Nanobody mutations against a Pedobacter NTF2 family protein

A surface that mixes nonpolar side chains with serines, lysines and exposed backbone poses a chemical problem: a binder must cover the greasy parts without stripping water from polar groups and leaving them unpaired. Such a site, built from helix, strands and loops, lies on our target, a nuclear transport factor 2 (NTF2) family protein from Pedobacter.

Target sequence: MKNLILIALLSFSTVALAQTKSNTNSEVKSIESLGIALVDEQLAAYNTRDLEAFLSTYSDDIKIYSFPNKLSGEGKDYMTKVYGKFFKETPNLHCEIVNRTVLGNTIIDHEKVTGLTGGASMEAIAIYKLKDNKISEVYFISK

Starting nanobody, 113 residues: QVQLVESGGGLVQPGRSLRLSCAASGYIEDIYTMAWYRQAPGKQRELVASIFVTGLKAYADSVKGRFTISRDNGKNTVYLQMNSLKPEDTAVYYCNVNHDEYWGQGTQVTVSS

Predicted complex (target, then binder):
Amino acid sequence: MKNLILIALLSFSTVALAQTKSNTNSEVKSIESLGIALVDEQLAAYNTRDLEAFLSTYSDDIKIYSFPNKLSGEGKDYMTKVYGKFFKETPNLHCEIVNRTVLGNTIIDHEKVTGLTGGASMEAIAIYKLKDNKISEVYFISK
Amino acid sequence: QVQLVESGGGLVQPGRSLRLSCAASGYIEDIYTMAWYRQAPGKQRELVASIFVTGLKAYADSVKGRFTISRDNGKNTVYLQMNSLKPEDTAVYYCNVNHDEYWGQGTQVTVSS
């Protein structure tokens, strides 16, 4: 009885450590997959000017920055006002992703936006950070 | 109550430069865009450049590489640096805040020999 319990405890300890390491790696990959899906969802909503779908990908306390750390706006009321007007004014709006980098809870997109008022366009880097299964921060770098 | 005051327009020769300025007086709640529009005789008003509170900038194709929009930190002032001016740039240039909420009176830019 004592010898069988001792062997079982030792075996259990080594398996638990290996499973803990594997679960940590799986959590990182799940976060990355979720981030890609959320950013792609807001991109699709952006390209159809679907404000409700666009806003649904962001947290209630969303913060928008001018890189590196200048707060430009926050909260869904701010997003509703700004993007609501923007989508209404730009019926041909289209964002294309030139390049993407993913690391943990961070997605970085090199974006080209066309179909702005008068055929104007812009190019930017957008850095999306995830928290609690939503986009919680965005940092913009303009060309 | 709020006034947008443009300055820096004038008559210049082709190939020269001008710098337009626009300062907002009074209180404007939640500035999220500032922009320059222009209107030539017999044409519709068109966007030239805009700058968002995020620092993002958009340009009309006709001015890309020649014009630069910028904003003063902590002030409600927007600038348009216009390089390599062409006769086609001749227009009244208007300052704008928050899409269509506030407009300036305009400043004339004339590019002619």
């Amino acid at each position: 009885m004592k010898n069988l319990i001792l062997i079982a405890l030792l075996s259990f300890s080594t398996v638990a450590l290996a499973q803990t390491k594997s679960n940590t790696n799986s959590e990182v990959k799940s976060i990355e997959s979720l981030g890609i899906a959320l950013v792609d969802e807001q991109l699709a909503a952006y390209n159809t000017r679907d404000l409700e779908a666009f806003l649904s990908t962001y947290s209630d306390d969303i913060k928008i920055y001018s890189f590196p750390n200048k707060l430009s706006g926050e909260g869904k009321d701010y997003m509703t006002k700004v993007y609501g007007k923007f989508f209404k004014e730009t019926p041909n709006l289209h964002c294309e992703i030139v390049n993407r980098t993913v690391l943990g809870n961070t997605i970085i997109d090199h974006e080209k936006v066309t179909g702005l008022t008068g055929g104007a366009s812009m190019e930017a880097i957008a850095i999306y950070k995830l928290k609690d299964n939503k986009i919680s921060e965005v940092y913009f770098i303009s060309k | 109550q709020v006034q947008l005051v443009e300055s820096g327009g004038g008559l210049v020769q082709p190939g020269r430069s001008l710098r337009l300025s626009c300062a907002a007086s009074g209180y404007i709640e939640d500035i999220y865009t500032m922009a320059w529009y222009r209107q030539a005789p017999g044409k519709q008003r068109e966007l030239v450049a805009s700058i968002f509170v995020t620092g993002l900038k958009a340009y009309a194709d006709s001015v890309k590489g020649r014009f630069t929009i910028s904003r003063d930190n902590g002030k409600n002032t927007v600038y348009l640096q216009m390089n390599s001016l062409k006769p086609e740039d001749t227009a009244v240039y208007y300052c704008n805040v928050n899409h269509d909420e506030y407009w300036g009176q305009g400043t004339q830019v004339t590019v002619s020999s």

All structures and binding changes here come from a computational model of the interface, not from measurement. Residues are numbered sequentially along each chain, without an antibody numbering scheme. At the start, the nanobody's CDR2 loop lies along the target's strands, while CDR1 and CDR3 reach the helical Lys81 and Lys85. Every mutation is in the nanobody, and each variant is compared with the baseline, the best design so far.

Variant 1. Asp30Asn removes the charge from a salt bridge with the target's Lys81, and Phe52His changes a ring that rests on the target's Phe86 and Met122. In the prediction, this looks like a far worse binder than the baseline. No reliable binding arrangement emerges. Losing the ion pair or placing a polar ring on a nonpolar patch could each be responsible.

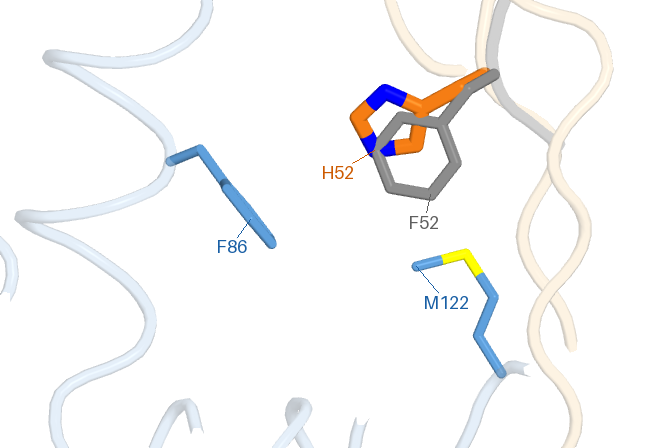
Phe52His near the target's Phe86 and Met122, with the old side chain gray, the new one orange and target residues blue. Throughout, dashed lines are the polar contacts of just the one model drawn; the text goes by what most predictions agree on, which may be fewer bonds.

Variant 2. Tyr32Leu replaces a CDR1 residue that contacts the target's Val82 and hydrogen-bonds to Lys85, while Phe52Ser replaces the ring on the target's Phe86 and Met122. Built from the baseline, this variant is predicted to be much the weaker binder. The model cannot place it with confidence. Giving up both aromatic rings may leave too little nonpolar contact.

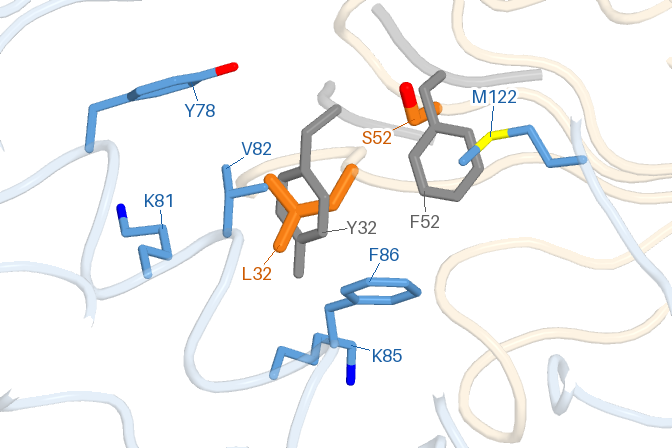
Tyr32Leu and Phe52Ser, with target residues including Val82, Lys85, Phe86 and Met122.

Variant 3. Gly55Thr, Leu56Val and Tyr59Arg all fall in CDR2. The glycine backbone hydrogen-bonds to the target's Ser142, the leucine lies against Met122, Phe140 and Ser142, and the tyrosine pairs backbone to backbone with Ser121. The computed effect on binding is strongly detrimental. The complex is too uncertain to read, though adding β-branched residues side by side could distort the loop.

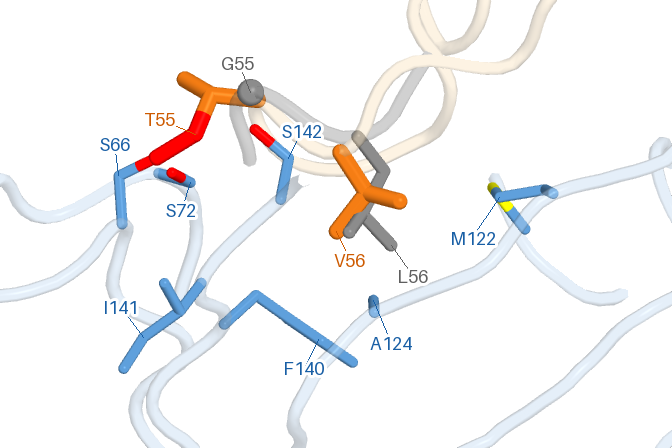
Gly55Thr and Leu56Val near the target's Ser66, Met122, Phe140 and Ser142.

Variant 4. Phe52Trp enlarges the ring that meets the target's Phe86 and Met122. According to the prediction, this variant binds better than the baseline. Tryptophan keeps the same partners, and the nanobody's framework Leu47 gains contact with the target's Ala120. In this setting, the broader indole probably covers the nonpolar patch more fully. Phe52Trp enters the baseline.

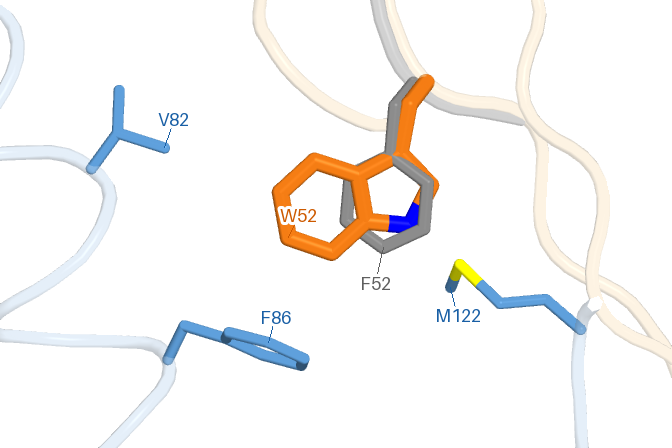
Phe52Trp beside the target's Val82, Phe86 and Met122.

Variant 5. Leu56Ser, Tyr59Asn and His99Ala come together. The leucine now contacts the target's Met122, Ala124, Phe140 and Ser142, the tyrosine backbone pairs with Ser121, and the histidine lies against Lys85 and Glu89, hydrogen-bonding to the latter. Given these mutations, the variant is expected to fall far short of the baseline. No dependable complex results. Every replacement is smaller, so lost contact surface is a plausible cause.

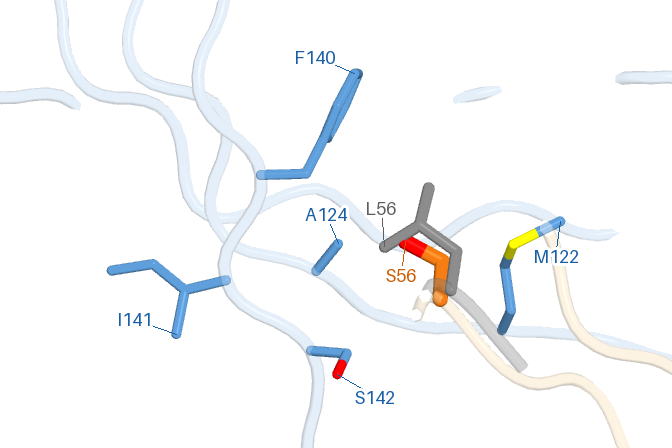
Leu56Ser with the target's Met122, Ala124, Phe140 and Ser142.

Variant 6. Trp52Met exchanges the indole on the target's Phe86 and Met122 for a flexible chain, and Tyr59Phe removes a hydroxyl from the residue paired with the target's Ser121. The model places this variant below the baseline. Met52 only grazes the target's Met122, and the nanobody's Leu47 leaves Ala120. Phe59 keeps the backbone bond, so thinner contact at position 52 is the likelier cost here.

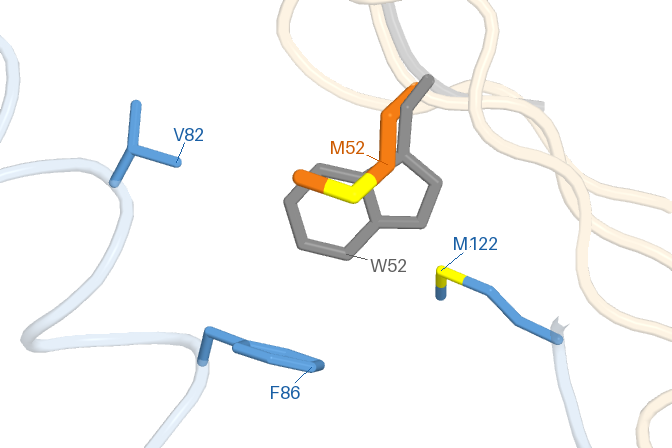
Trp52Met near the target's Val82, Phe86 and Met122.

Variant 7. Trp52Glu, Val53Trp and Thr54Gln alter consecutive residues. The tryptophan contacts the target's Phe86 and Met122, the valine touches Ser72 and bonds to it through backbone, and the threonine has a backbone bond to Ser66 and touches Phe140. As modelled, this looks like a worse binder than the baseline. Trp53 reaches the target's Tyr78, Val82, Tyr83 and Phe86 but gives up Ser72, Gln54 keeps the threonine's contacts, and Glu52 hardly meets Met122. A carboxylate beside a nonpolar patch may outweigh what the new ring gains.

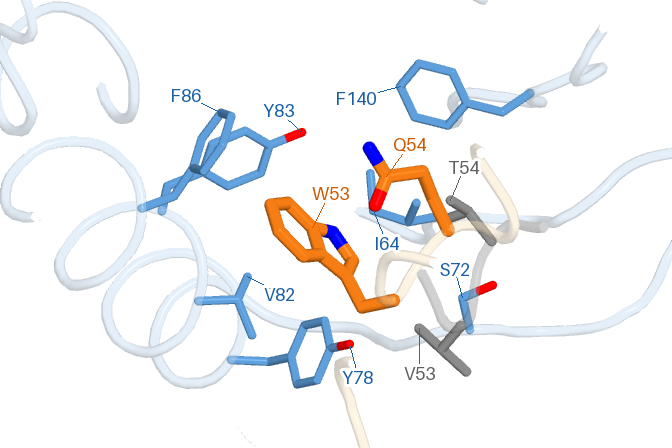
Val53Trp and Thr54Gln among the target's Ser72, Tyr78, Val82, Tyr83, Phe86 and Phe140.

Variant 8. Lys57Arg changes a residue that only brushes the target's Ser121, Met122 and Glu123. Toward the target, the variant is predicted to be neither stronger nor weaker than the baseline. Arginine is similarly peripheral, skimming the target's Ser121, Met122 and Ser142, and the nanobody's Leu47 loses Ala120. With the charge conserved and no new bond formed, there is probably little to gain. The baseline stays.

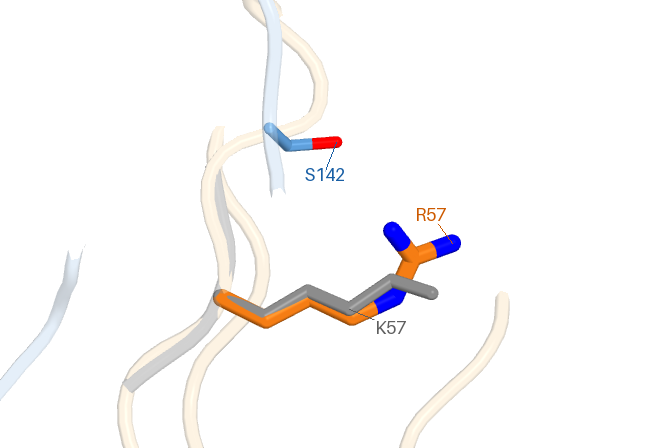
Lys57Arg and the target's Ser142.

Variant 9. Trp52Phe restores the original ring on the target's Phe86 and Met122, and Asp100Tyr removes a negative charge close to the target's Glu89. The predicted effect on binding is detrimental. Phe52 keeps its partners, Tyr100 just reaches the target's Thr117, and the nanobody's Lys57 gains a backbone bond to Ser142, among other new contacts. These do not explain the decline, although reversing Phe52Trp fits the result of variant 4.

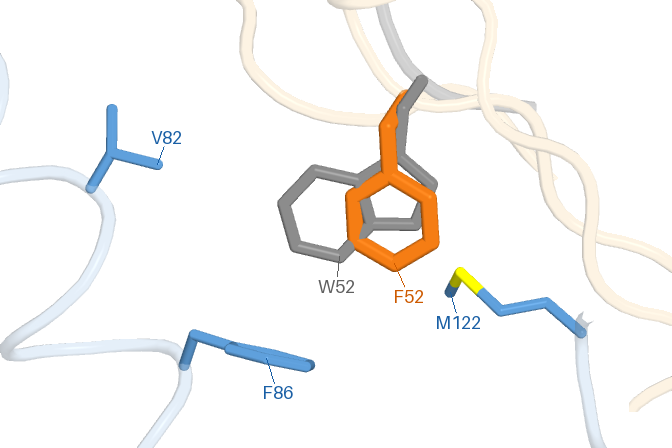
Trp52Phe with the target's Val82, Phe86 and Met122.

Variant 10. Ala58Tyr puts a large ring where a methyl group sits against the target's Met122. According to the prediction, this variant binds far worse than the baseline. The model finds no convincing way to seat it. Since this is the only mutation, a reasonable inference is that tyrosine has no room and pushes CDR2 away from the target.

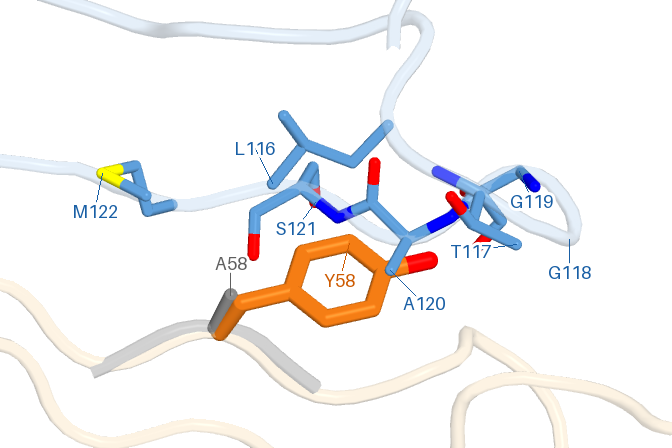
Ala58Tyr laid onto the earlier design's pose, beside target residues Leu116 through Met122.

Variant 11. Leu56Ser, now alone, changes the side chain lying on the target's Met122, Ala124, Phe140 and Ser142. The variant is expected to fall well short of the baseline, by a large margin. Serine makes only glancing contact with those residues. Leucine therefore appears to be a hydrophobic anchor that a short, polar side chain cannot replace, and its loss could suffice to explain variant 5.

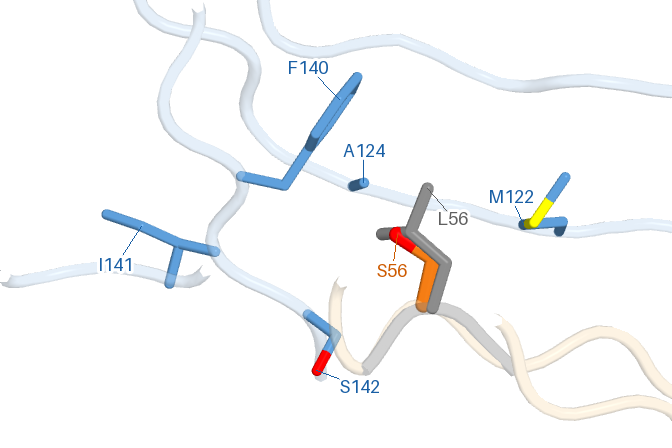
Leu56Ser facing the target's Met122, Ala124, Phe140 and Ser142.

Variant 12. Thr54Ile changes the residue that touches the target's Phe140 and bonds through backbone to Ser66, while His99Gly removes the side chain on the target's Lys85 and Glu89. The computation ranks this variant below the baseline. Ile54 keeps the old contacts and adds the target's Ile64, Ser72 and Tyr78, but Gly99 loses the hydrogen bond to Glu89. The nanobody's Leu47, Val53 and Leu56 also shed contacts, so the added bulk may shift its neighbors. Neither mutation can be singled out.

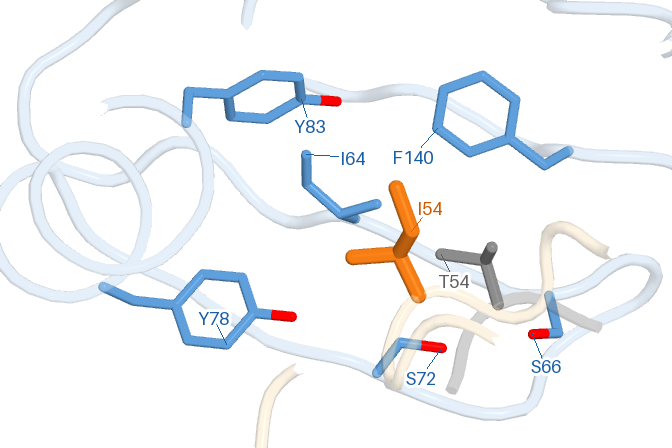
Thr54Ile among the target's Ile64, Ser66, Ser72, Tyr78 and Phe140.

Variant 13. Gly55Pro constrains a residue whose backbone hydrogen-bonds to the target's Ser142. In the model, this looks like a worse binder than the baseline. Proline retains that bond and touches the target's Ser66, but the nanobody's Thr54 loses its backbone bond to that serine. The rigid ring probably disturbs a turn that glycine accommodates easily.

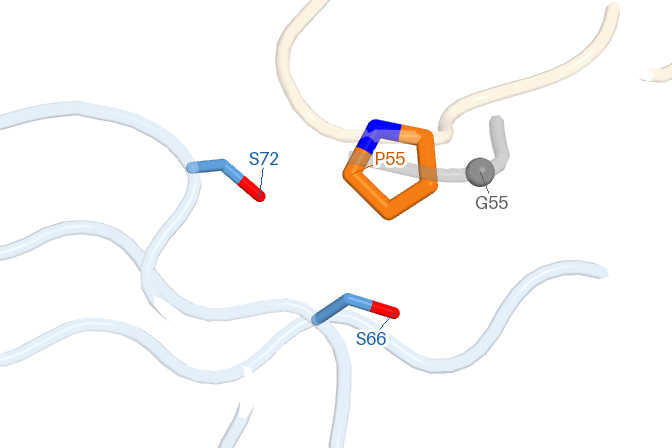
Gly55Pro near the target's Ser66 and Ser72.

Variant 14. Tyr32Val shortens the side chain on the target's Val82, and Leu56Ser again replaces the one on Met122, Ala124, Phe140 and Ser142. Built from the baseline, the variant is predicted to be by far the weaker binder. Its position on the target is unresolved. Leu56Ser has a large predicted cost alone, so we learn little about valine at position 32.

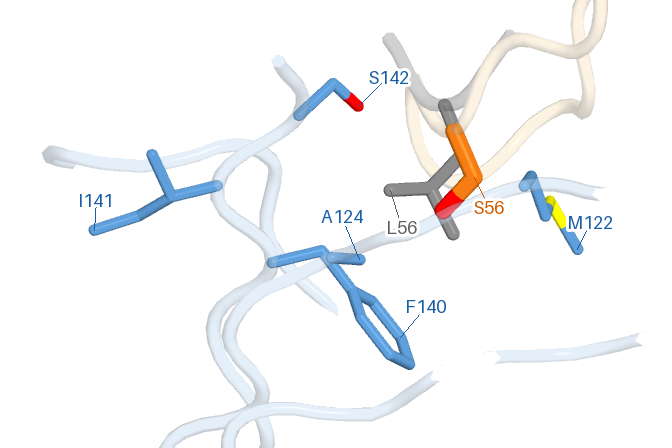
Leu56Ser and the target's Met122, Ala124, Phe140 and Ser142.

Variant 15. Val53His changes the residue that touches the target's Ser72 and bonds to it through backbone, and Asp100Arg reverses the charge near the target's Glu89. The computed effect on binding is favorable. His53 contacts the target's Ser72, Tyr78 and Val82 and hydrogen-bonds to Tyr78, which the nanobody's Tyr32 now also touches. Arg100 merely brushes the target's Thr117. A polar ring suited to tyrosine and relief of charge repulsion may both contribute. Both mutations join the baseline.

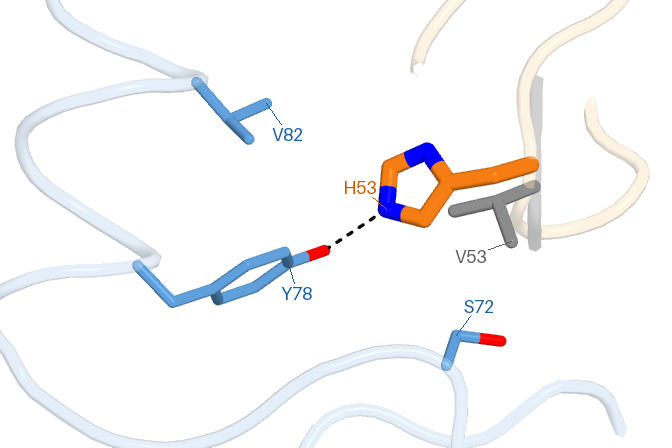
Val53His with the target's Ser72, Tyr78 and Val82.

Variant 16. Trp52Met, Lys57Arg and Tyr59Phe are combined. The tryptophan now contacts the target's Val82, Phe86 and Met122, the lysine lightly touches residues around Met122 and Ser142, and the tyrosine backbone pairs with Ser121. According to the prediction, this variant binds better than the baseline. Met52 scarcely meets the target's Met122 and Phe59 keeps its pairing, while Arg57 hydrogen-bonds to the backbone of the target's Ser142 and Lys143. The nanobody's Gly55 loses its bond to Ser142, and His99 gains contact with the target's Thr117. These mutations bring no predicted gain in variants 6 and 8, so their combination, or the presence of His53 and Arg100, may allow a different fit. All three are carried forward.

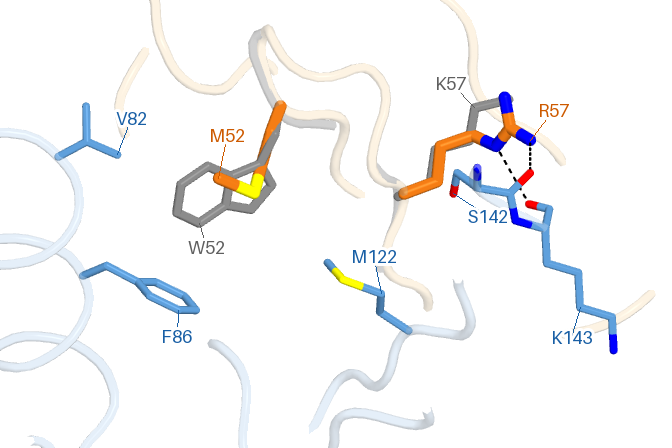
Lys57Arg and Trp52Met, with the target's Val82, Phe86, Met122, Ser142 and Lys143.

Variant 17. Tyr32Leu replaces the ring on the target's Val82, and His53Val replaces the ring that contacts the target's Ser72 and Tyr78 and hydrogen-bonds to the latter. Given these mutations, the variant is expected to fall far short of the baseline. Leu32 still touches Val82, and Val53 touches Tyr78 and regains the backbone bond to Ser72. The lost hydrogen bond to Tyr78 and reduced ring surface may both matter, though the contacts only partly explain so large a drop.

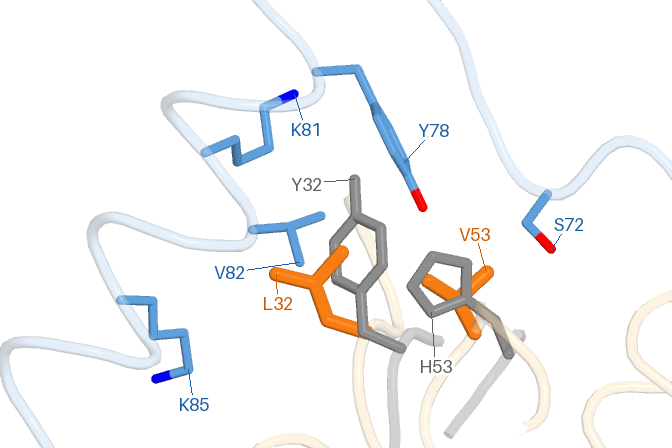
His53Val and Tyr32Leu near the target's Ser72, Tyr78, Lys81, Val82 and Lys85.

The best design overall is variant 16, which differs from the start by Phe52Met, Val53His, Lys57Arg, Tyr59Phe and Asp100Arg. Its interface is modelled with confidence, and it is predicted to bind far better than the starting nanobody.

Final sequence: QVQLVESGGGLVQPGRSLRLSCAASGYIEDIYTMAWYRQAPGKQRELVASIMHTGLRAFADSVKGRFTISRDNGKNTVYLQMNSLKPEDTAVYYCNVNHREYWGQGTQVTVSS

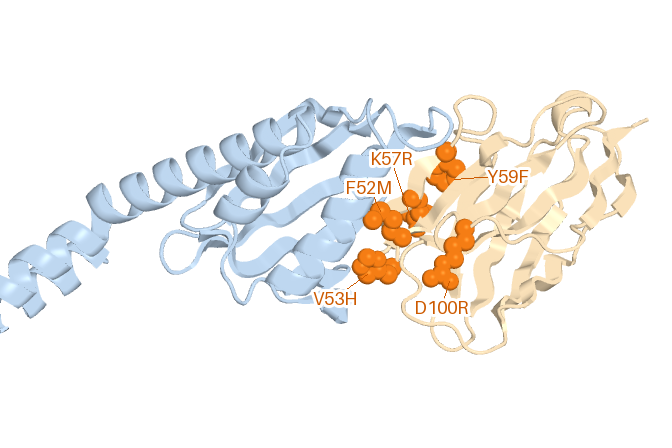
The whole final complex, with the target pale blue, the nanobody pale orange and the side chains that differ from the start as orange spheres.

For this target, the predictions favor an interface carried by CDR2. The clearest preferences are a substantial nonpolar side chain at binder position 56, leucine against the target's Met122 and Phe140, along with a small Ala58 and a flexible Gly55. Binder Thr54 and Phe59 supply backbone bonds to the target's Ser66 and Ser121, with no evident need for a hydroxyl at position 59. The best combination also has His53 bonding to the target's Tyr78 and Arg57 bonding to the backbone of Ser142 and Lys143, though neither shows a gain in isolation. Binder position 52 appears to suit a nonpolar residue, tryptophan or methionine depending on its neighbors.

Outside CDR2, the favored design keeps binder Asp30 paired with the target's Lys81 and Tyr32 on Val82, and has no acid at position 100 near the target's Glu89. The predictions argue most directly against serine at binder position 56, tyrosine at 58 and proline at 55, and less directly against polar residues at 52 and against giving up Tyr32 and His53 together.